# Side-chain changes in a nanobody against a START-like domain

The target is a START-like domain-containing protein from Bacteroidota, and the sequence used may be one domain of it. The site consists of a lysine- and arginine-rich stretch of strand and a nearby acidic loop.

Target sequence: MQTKEKYQLEVTVNASPQLLYQYISTPAGLASWYADDVRANEEIYTFVWNGVEEAAQILRKKLDDHIRFHWEDDNDASTYFEIKINVNDMTQEVSLIITDFALPNEIEEAKQLWELQINDLKAKIGAN

Starting binder, a 122-residue nanobody (VHH): QLQLVESGGGLVQAGGSLRLSCTASGFGATTGWFRQGPGKEREFVASITALRGRTYYADSVKGRFTISRDNAKNTLYLQMNSLKSEDTAVYYCATTKEFINEPLKVSDIDYWGKGTRVTVSS

Structure prediction before any mutation:
């Protein structure tokens, strides 16, 4: 029996933390690049892909810094996904650090999907 | 400048009750109580979130303590019932700008009060 494992990736995004936070933390922002639609009721976000709804609970968030979700349908309460804005101290380069969970044999495909979705975000906000 | 002021501590007999208050100019997205007993590290007691007022409790106090907030008075409360000698501690009001929908850790906290002492005698 396999369990989900934590993985992480970092993608450079040439945009301010304040702008990025709007796109990673709000229903409208997430619906522009991550999901087809997003609705919120307090800390519960409902994401929609191809008409299928997936509910997640916000576990943590901090303005201009990060947001972390747990999928309500995931029986493993220790899992989450997190989008964190990182500013490199040396170069002032801005990146998104994604922390997520997947089965070991799915991690590389999951990373590739994240990169494609974040490339869509970069195109939407002009941050190539 | 944010300040947290605790009150309501004192000496109480085991089995008794006590209500702590914390007044602030404003609370962050998550607010709660920690305590530090003699010779112990500061530990989480209870928290409440700003959105829907979700509450979390340390296992050692579940069913005995109740956290609540009066937004009109900018006041946080901790009702402590069925007090035990092991509840003896300095109790600290704490708040963070981070929204945290799970039990808090000391490393999460941005602002601490000065503490109020609770002594439970047998």
């Amino acid at each position: 029996m396999q369990t989900k494992e934590k993985y992480q990736l970092e993608v450079t995004v040439n945009a301010s933390p304040q702008l990025l936070y709007q796109y990673i933390s709000t229903p409208a922002g997430l619906a522009s690049w991550y999901a087809d639609d997003v609705r919120a009721n307090e800390e519960i976000y409902t994401f929609v892909w191809n008409g299928v709804e997936e509910a997640a609970q916000i576990l943590r968030k901090k303005l201009d810094d990060h947001i972390r979700f747990h999928w309500e349908d995931d029986n493993d309460a220790s899992t989450y996904f997190e989008i964190k804005i990182n500013v490199n101290d040396m170069t002032q380069e801005v990146s998104l650090i994604i922390t997520d969970f997947a089965l070991p044999n799915e991690i590389e495909e999951a990373k590739q999907l994240w990169e494609l979705q974040i490339n869509d975000l970069k195109a939407k906000i002009g941050a190539n | 400048q944010l300040q947290l002021v605790e009150s309501g501590g004192g000496l109480v007999q085991a089995g008794g009750s006590l209500r702590l208050s914390c007044t602030a100019s404003g609370f962050g997205a998550t607010t709660g109580w920690f305590r530090q007993g003699p010779g112990k590290e500061r530990e989480f007691v209870a928290s409440i979130t700003a959105l829907r007022g979700r509450t979390y409790y340390a296992d050692s106090v579940k069913g005995r303590f109740t956290i609540s907030r009066d937004n009109a008075k900018n006041t946080l409360y901790l009702q402590m019932n069925s007090l035990k000698s092991e509840d003896t501690a300095v109790y600290y009001c704490a708040t963070t700008k981070e929204f945290i929908n799970e039990p808090l850790k000391v490393s999460d906290i941005d602002y601490w009060g000065k503490g109020t002492r609770v002594t439970v005698s047998s």

Numbering is sequential along each chain and follows no antibody scheme. On the target, Gln57 through Lys62 and His66 lie in strands, and Glu42 and Glu43 lie in the loop. Every structure and binding outcome here is computed, and none is measured. The starting binder is the first running best.

## 1. Phe99Leu and Glu102Arg

Both mutations lie in the binder's CDR3 loop. Phe99 rests against target Glu43, Ile58 and Lys61 and shares a backbone hydrogen bond with Lys61, while Glu102 forms a salt bridge with target Arg60. The double variant is predicted to bind the target far worse.

No reliable bound arrangement emerges. Placing a positive charge beside Arg60 is a plausible cause, although this variant cannot separate the mutations.

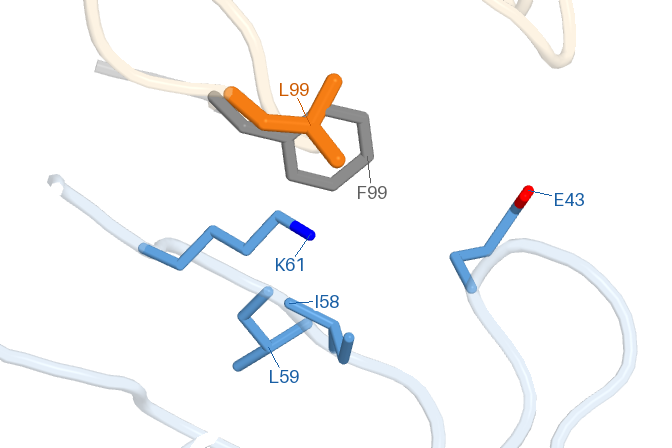
Phe99Leu, laid onto the earlier design's pose, with the old side chain gray, the new one orange, and target Glu43, Ile58, Leu59 and Lys61 blue. Dashes in these pictures mark polar contacts in a single prediction; some don't hold up in repeat predictions, and the text doesn't count them.

## 2. Glu98Met

Binder Glu98 lies against target Arg60, Lys62 and His66, forming a salt bridge with the arginine and a hydrogen bond with the histidine. With Glu98Met, predicted affinity decreases relative to the running best.

Methionine keeps only the Lys62 contact, although binder Glu102 now leans on Arg60. A neutral chain of similar length apparently cannot replace the carboxylate's polar bonds.

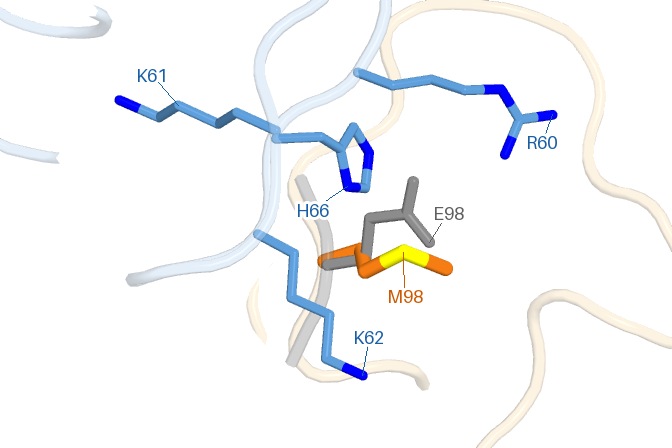
Glu98Met with target Arg60, Lys61, Lys62 and His66.

## 3. Ile100Ser

Binder Ile100 presses against target Arg60. With serine here, the binder is expected to bind much more weakly than the running best.

The prediction gives no dependable complex. Arginine offers a hydrocarbon stem as well as a charge, and serine is probably too small and polar to cover it.

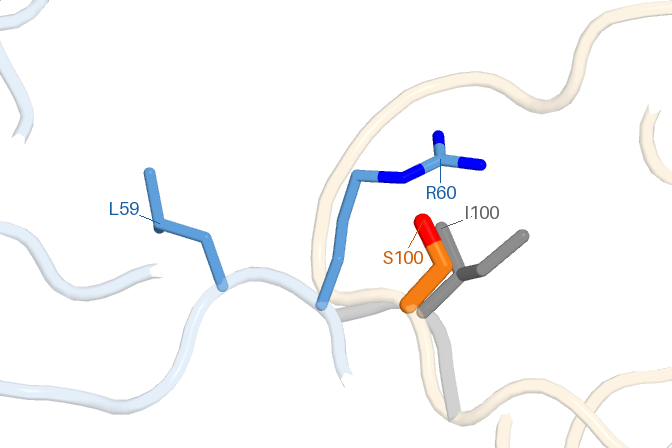
Ile100Ser with target Leu59 and Arg60.

## 4. Asp108Gly

Asp108, late in the binder's CDR3, also forms a salt bridge with target Arg60. The Asp108Gly variant is predicted to bind worse.

Glycine makes no lasting contact with the target, and binder Lys105 no longer sits near Arg60. Any relief from separating those like charges seems too small to repay the lost bridge.

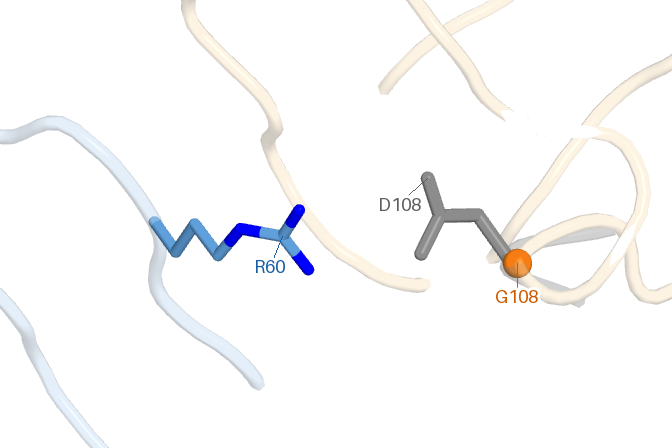
Asp108Gly with target Arg60.

## 5. Ile100Tyr

This mutation puts a large aromatic ring where binder Ile100 meets target Arg60. Computed affinity falls far below that of the running best.

The binder cannot be placed with confidence. Since serine and tyrosine both fare badly, the position probably needs a nonpolar side chain close to isoleucine in size and shape.

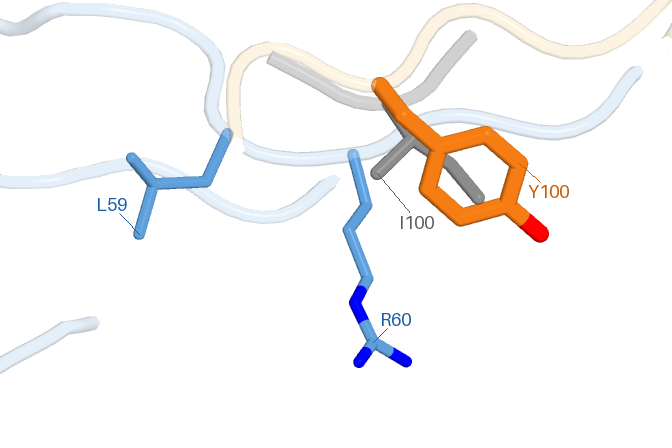
Ile100Tyr with target Leu59 and Arg60.

## 6. Glu98Asn and Phe99Tyr

Binder Glu98 engages target Arg60, Lys62 and His66, while its neighbour Phe99 touches target Glu43, Ile58 and Lys61. With both mutations, the modelled binder binds far more weakly than the running best.

Its placement is too uncertain to read contacts from. Asparagine is shorter than glutamate and uncharged, which could explain the loss, but the hydroxyl added at position 99 may contribute.

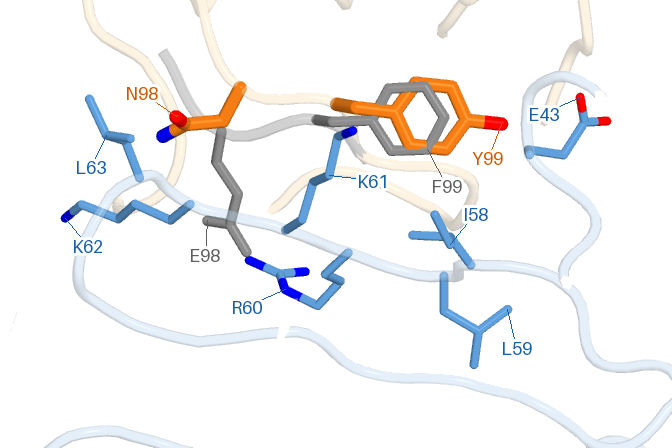
Glu98Asn and Phe99Tyr with target Glu43 and Ile58 through Leu63.

## 7. Glu102Ser

Binder Glu102, a salt-bridge partner of target Arg60, becomes a short, neutral serine. The variant is expected to bind the target worse.

Serine has no stable hold on the target. Binder Phe99 also loses touch with target Glu43, and binder Lys105 is no longer near Arg60. Position 102 likely needs charge and reach to engage the arginine.

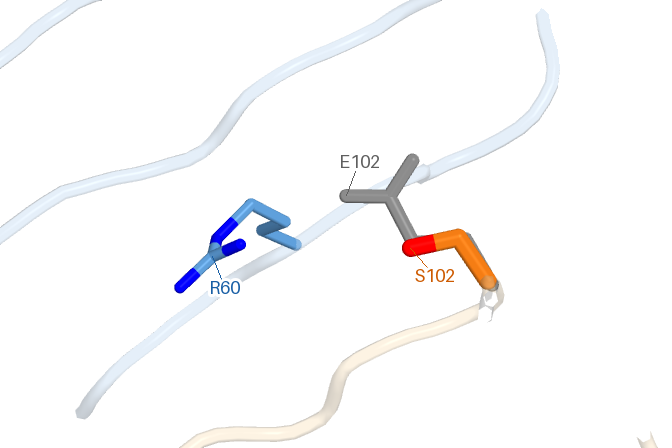
Glu102Ser with target Arg60.

## 8. Glu98Gln and Glu102Trp

Both binder glutamates pair with target Arg60, and Glu98 also contacts target Lys62 and His66. With glutamine and tryptophan in their places, predicted affinity drops steeply relative to the running best.

No convincing complex results. Removing both negative charges is a likely reason, since neutral replacements at each position are already unfavorable singly. Tryptophan's bulk could add to the cost.

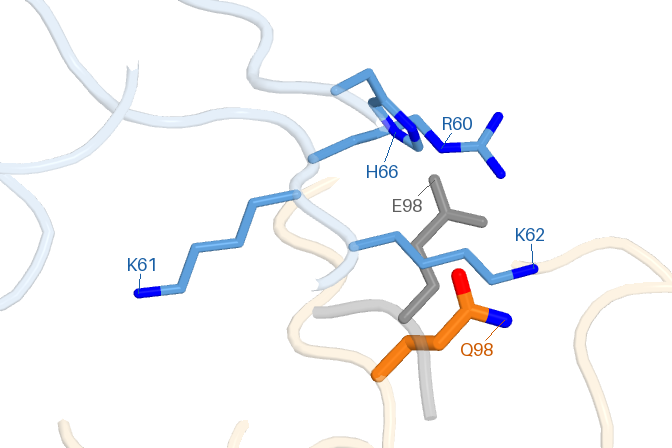
Glu98Gln with target Arg60, Lys61, Lys62 and His66.

## 9. Leu51Phe

Leu51, in the binder's CDR2 loop, only grazes target Glu42 and Glu43. With phenylalanine here, the binder is predicted to bind about as strongly as the running best, and the mutation is not kept.

The ring just brushes Glu43, and binder Asn101 loses its hydrogen bond to the backbone of target Ile58. Extra hydrophobic bulk seems to find little use at this polar rim.

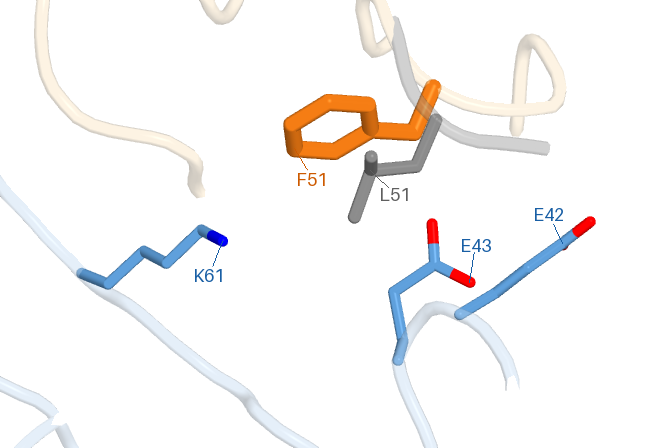
Leu51Phe with target Glu42, Glu43 and Lys61.

## 10. Asp108Pro

Proline replaces binder Asp108, which pairs with target Arg60. In the prediction, the variant binds the target worse.

Proline makes only glancing contact with Arg60. Binder Asn101 gains a hydrogen bond to target Gln57, and binder Lys105 is no longer close to Arg60. Flexible glycine and rigid proline both lose ground, which points to the missing charge as the shared cause.

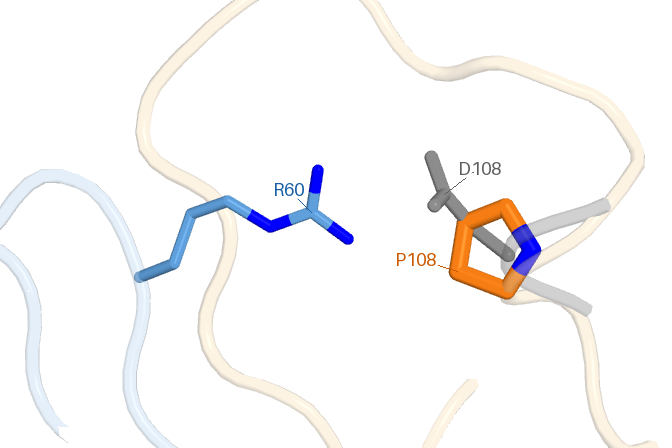
Asp108Pro with target Arg60.

## 11. Phe99Ile and Glu102Trp

Binder Phe99 sits against target Glu43, Ile58 and Lys61, and binder Glu102 bridges to target Arg60. With these mutations, modelled affinity decreases greatly relative to the running best.

There is no trustworthy binding geometry to inspect. Tryptophan cannot supply the salt bridge, and branched isoleucine may fit differently from phenylalanine, but their shares of the loss are unknown.

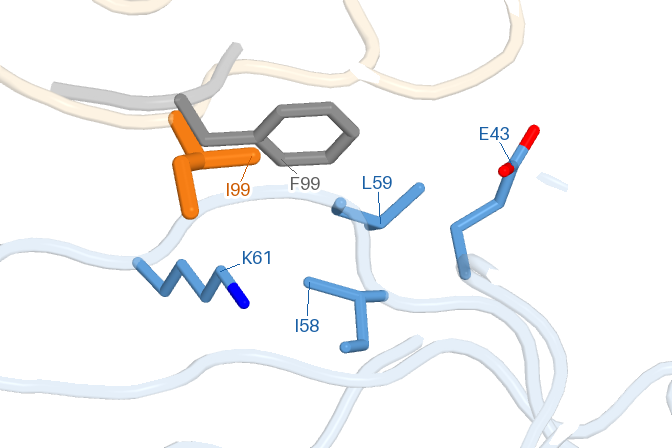
Phe99Ile, laid onto the earlier design's pose, with target Glu43, Ile58, Leu59 and Lys61.

## 12. Asn101Ser

Binder Asn101 hydrogen-bonds to the backbone of target Ile58, and it lies against target Leu59, pairing with it backbone to backbone. The Asn101Ser binder is expected to bind more weakly than the running best.

Serine keeps the pairing and bonds to the backbones of both residues. However, the packing against Leu59 disappears, as does that of binder Glu98 against target Arg60. Asparagine's larger size probably gives a closer fit.

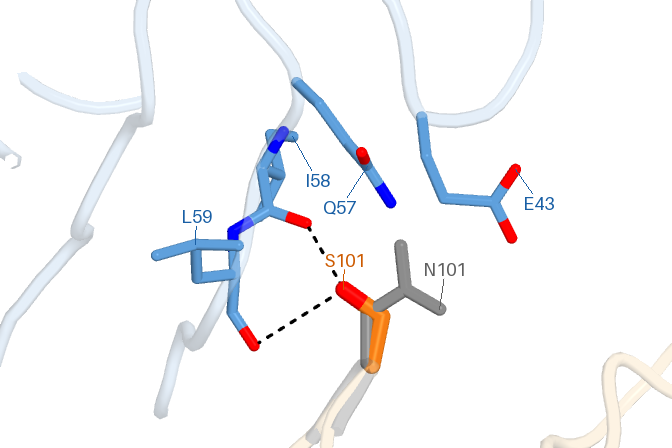
Asn101Ser with target Glu43, Gln57, Ile58 and Leu59.

## 13. Leu51Tyr and Phe99Leu

Binder Leu51 skims target Glu42 and Glu43, while binder Phe99 contacts target Glu43, Ile58 and Lys61. The double variant is predicted to bind about equally well, so the start remains the running best.

Tyr51 finds no consistent partner. Leu99 keeps the packing and backbone bond with Lys61, and binder Asn101 gains a hydrogen bond to Glu43. The mutations may each be neutral or may offset one another.

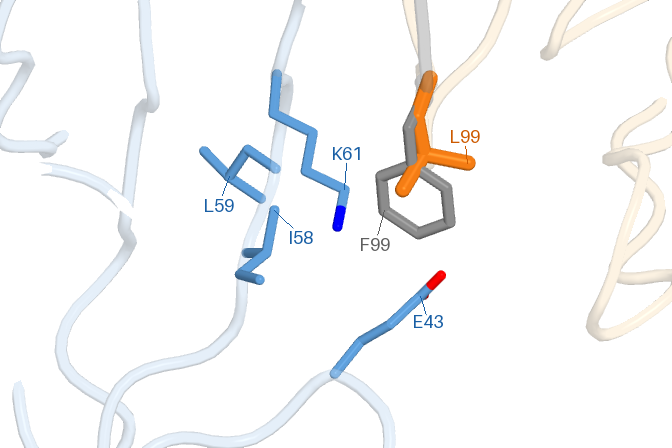
Phe99Leu with target Glu43, Ile58, Leu59 and Lys61.

## 14. Glu98Leu

Leucine replaces binder Glu98 amid target Arg60, Lys62 and His66. Predicted affinity is far lower than that of the running best.

The binder finds no well-defined position on the target. Like methionine, leucine lacks the carboxylate, and its branched shape may be harder to accommodate among these polar side chains.

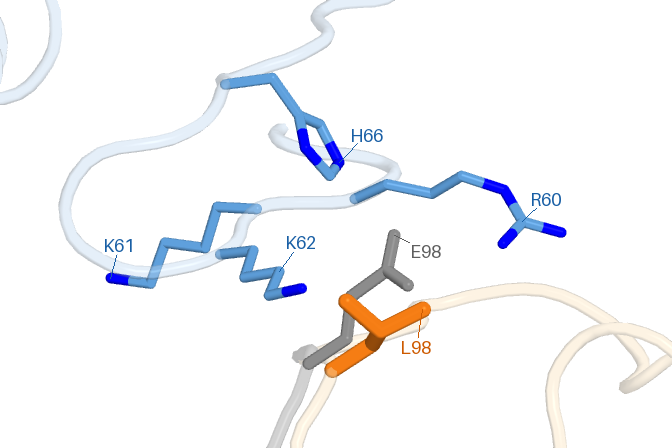
Glu98Leu with target Arg60, Lys61, Lys62 and His66.

## 15. Arg52Leu

Arg52, in the binder's CDR2, lies along target Glu42 and Glu43 and forms a salt bridge with the latter. The Arg52Leu binder is predicted to bind more strongly, and it becomes the running best.

Leucine rests on Glu42 alone, and binder Phe99 loses its Glu43 contact. These contacts do not explain the gain. Possibly an exposed salt bridge is worth little in water, and shedding positive charge helps near the basic strand.

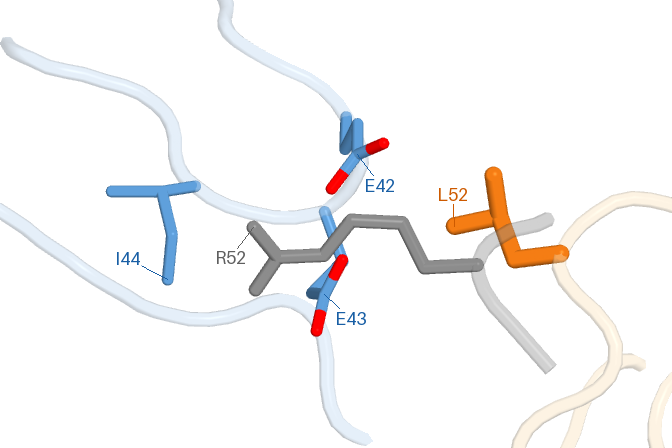
Arg52Leu with target Glu42, Glu43 and Ile44.

## 16. Arg54Tyr and Asp108Asn

In the running best, now carrying Leu52, binder Arg54 forms salt bridges with target Glu42 and Glu43, and binder Asp108 pairs with target Arg60. The double variant is computed to bind far worse and is set aside.

Tyr54 scarcely reaches Glu43, and Asn108 only grazes Arg60. Binder Leu52 and Phe99 gain some packing, while binder Glu98 packs less against Arg60. Losing charge pairs on both parts of the site probably outweighs those gains, though neither mutation is isolated.

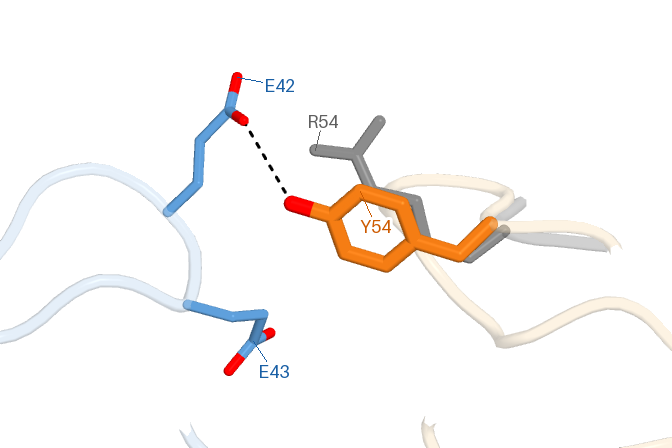
Arg54Tyr with target Glu42 and Glu43.

## 17. Phe99Leu

In the Leu52 background, binder Phe99 contacts target Ile58, Arg60 and Lys61, with a backbone bond to Lys61. With Phe99Leu, predicted affinity increases, and the mutation joins Arg52Leu in the running best.

Leucine retains the backbone bond and nestles against target Glu43 and Lys61. Binder Leu52 now touches Glu43 too, and binder Asn101 hydrogen-bonds to it. The smaller side chain may let the acidic loop settle closer. Its earlier outcomes may reflect the accompanying mutations or the presence of Arg52.

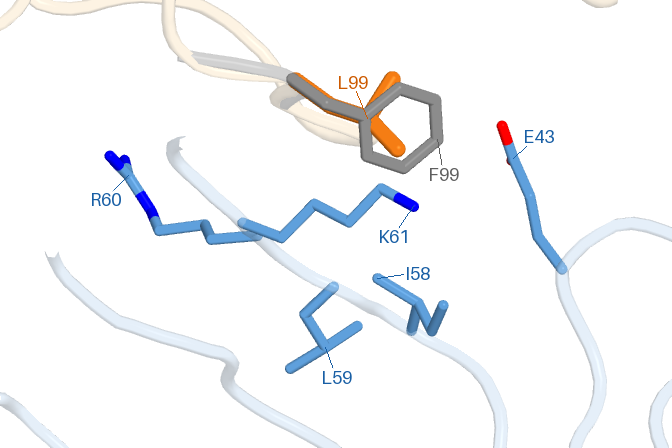
Phe99Leu with target Glu43 and Ile58 through Lys61.

## 18. Leu51Ser and Lys97Asp

In the running best, binder Leu51 has no persistent target contact, and binder Lys97 lightly touches target Lys62. With both mutations, the binder is expected to bind more strongly than the running best, and both are kept.

Ser51 hydrogen-bonds to target Glu43, while Asp97 only brushes target Lys61 and Lys62. The new bond may help, as may a negative charge near those lysines, but neither mutation can be credited alone.

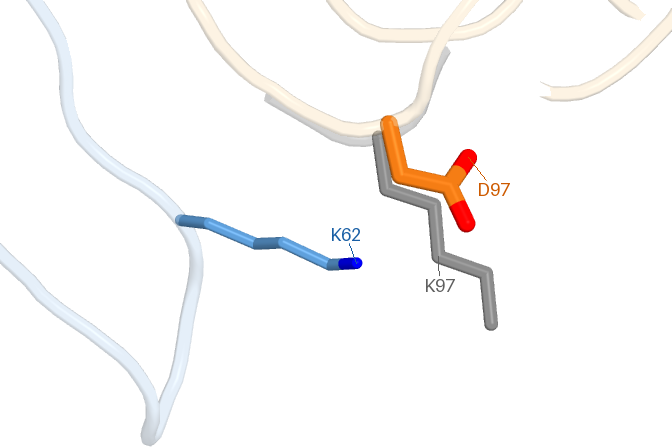
Lys97Asp with target Lys62.

## What the predictions favor

The best design overall carries Leu51Ser, Arg52Leu, Lys97Asp and Phe99Leu. It is predicted to bind far better than the start, and its interface is modelled with confidence.

Final sequence: QLQLVESGGGLVQAGGSLRLSCTASGFGATTGWFRQGPGKEREFVASITASLGRTYYADSVKGRFTISRDNAKNTLYLQMNSLKSEDTAVYYCATTDELINEPLKVSDIDYWGKGTRVTVSS

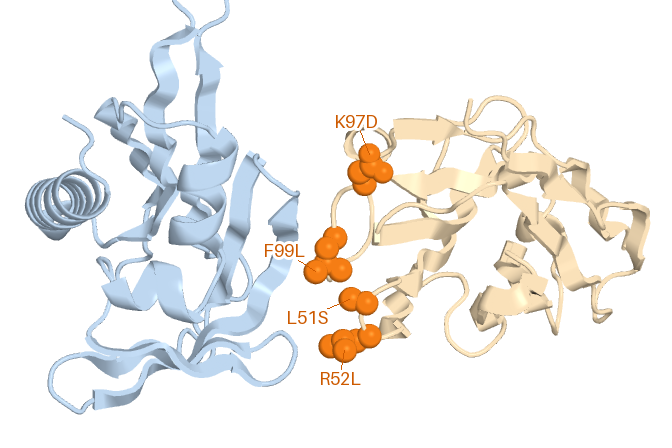
The whole final complex, with the target pale blue, the binder pale orange and side chains that differ from the start as orange spheres.

The predictions favor a CDR3 that surrounds target Arg60 with acidic side chains at binder positions 98, 102 and 108, and with isoleucine at 100. Binder positions 99 and 101 hold the target strand through backbone hydrogen bonds, with asparagine preferred at 101 and leucine at 99, at least alongside Leu52.

Facing target Glu42 and Glu43, the favored binder has leucine at 52 and retains arginine at 54. A small hydrogen-bond donor at 51 and an acid at 97 also appear suitable, although the evidence for these choices, and for Arg54, comes only from paired mutations.

The changes to avoid are removing or reversing the negative charges around target Arg60, putting a small polar or bulky aromatic residue at binder position 100, and shortening binder Asn101. Aromatic bulk at binder position 51 brings no predicted benefit.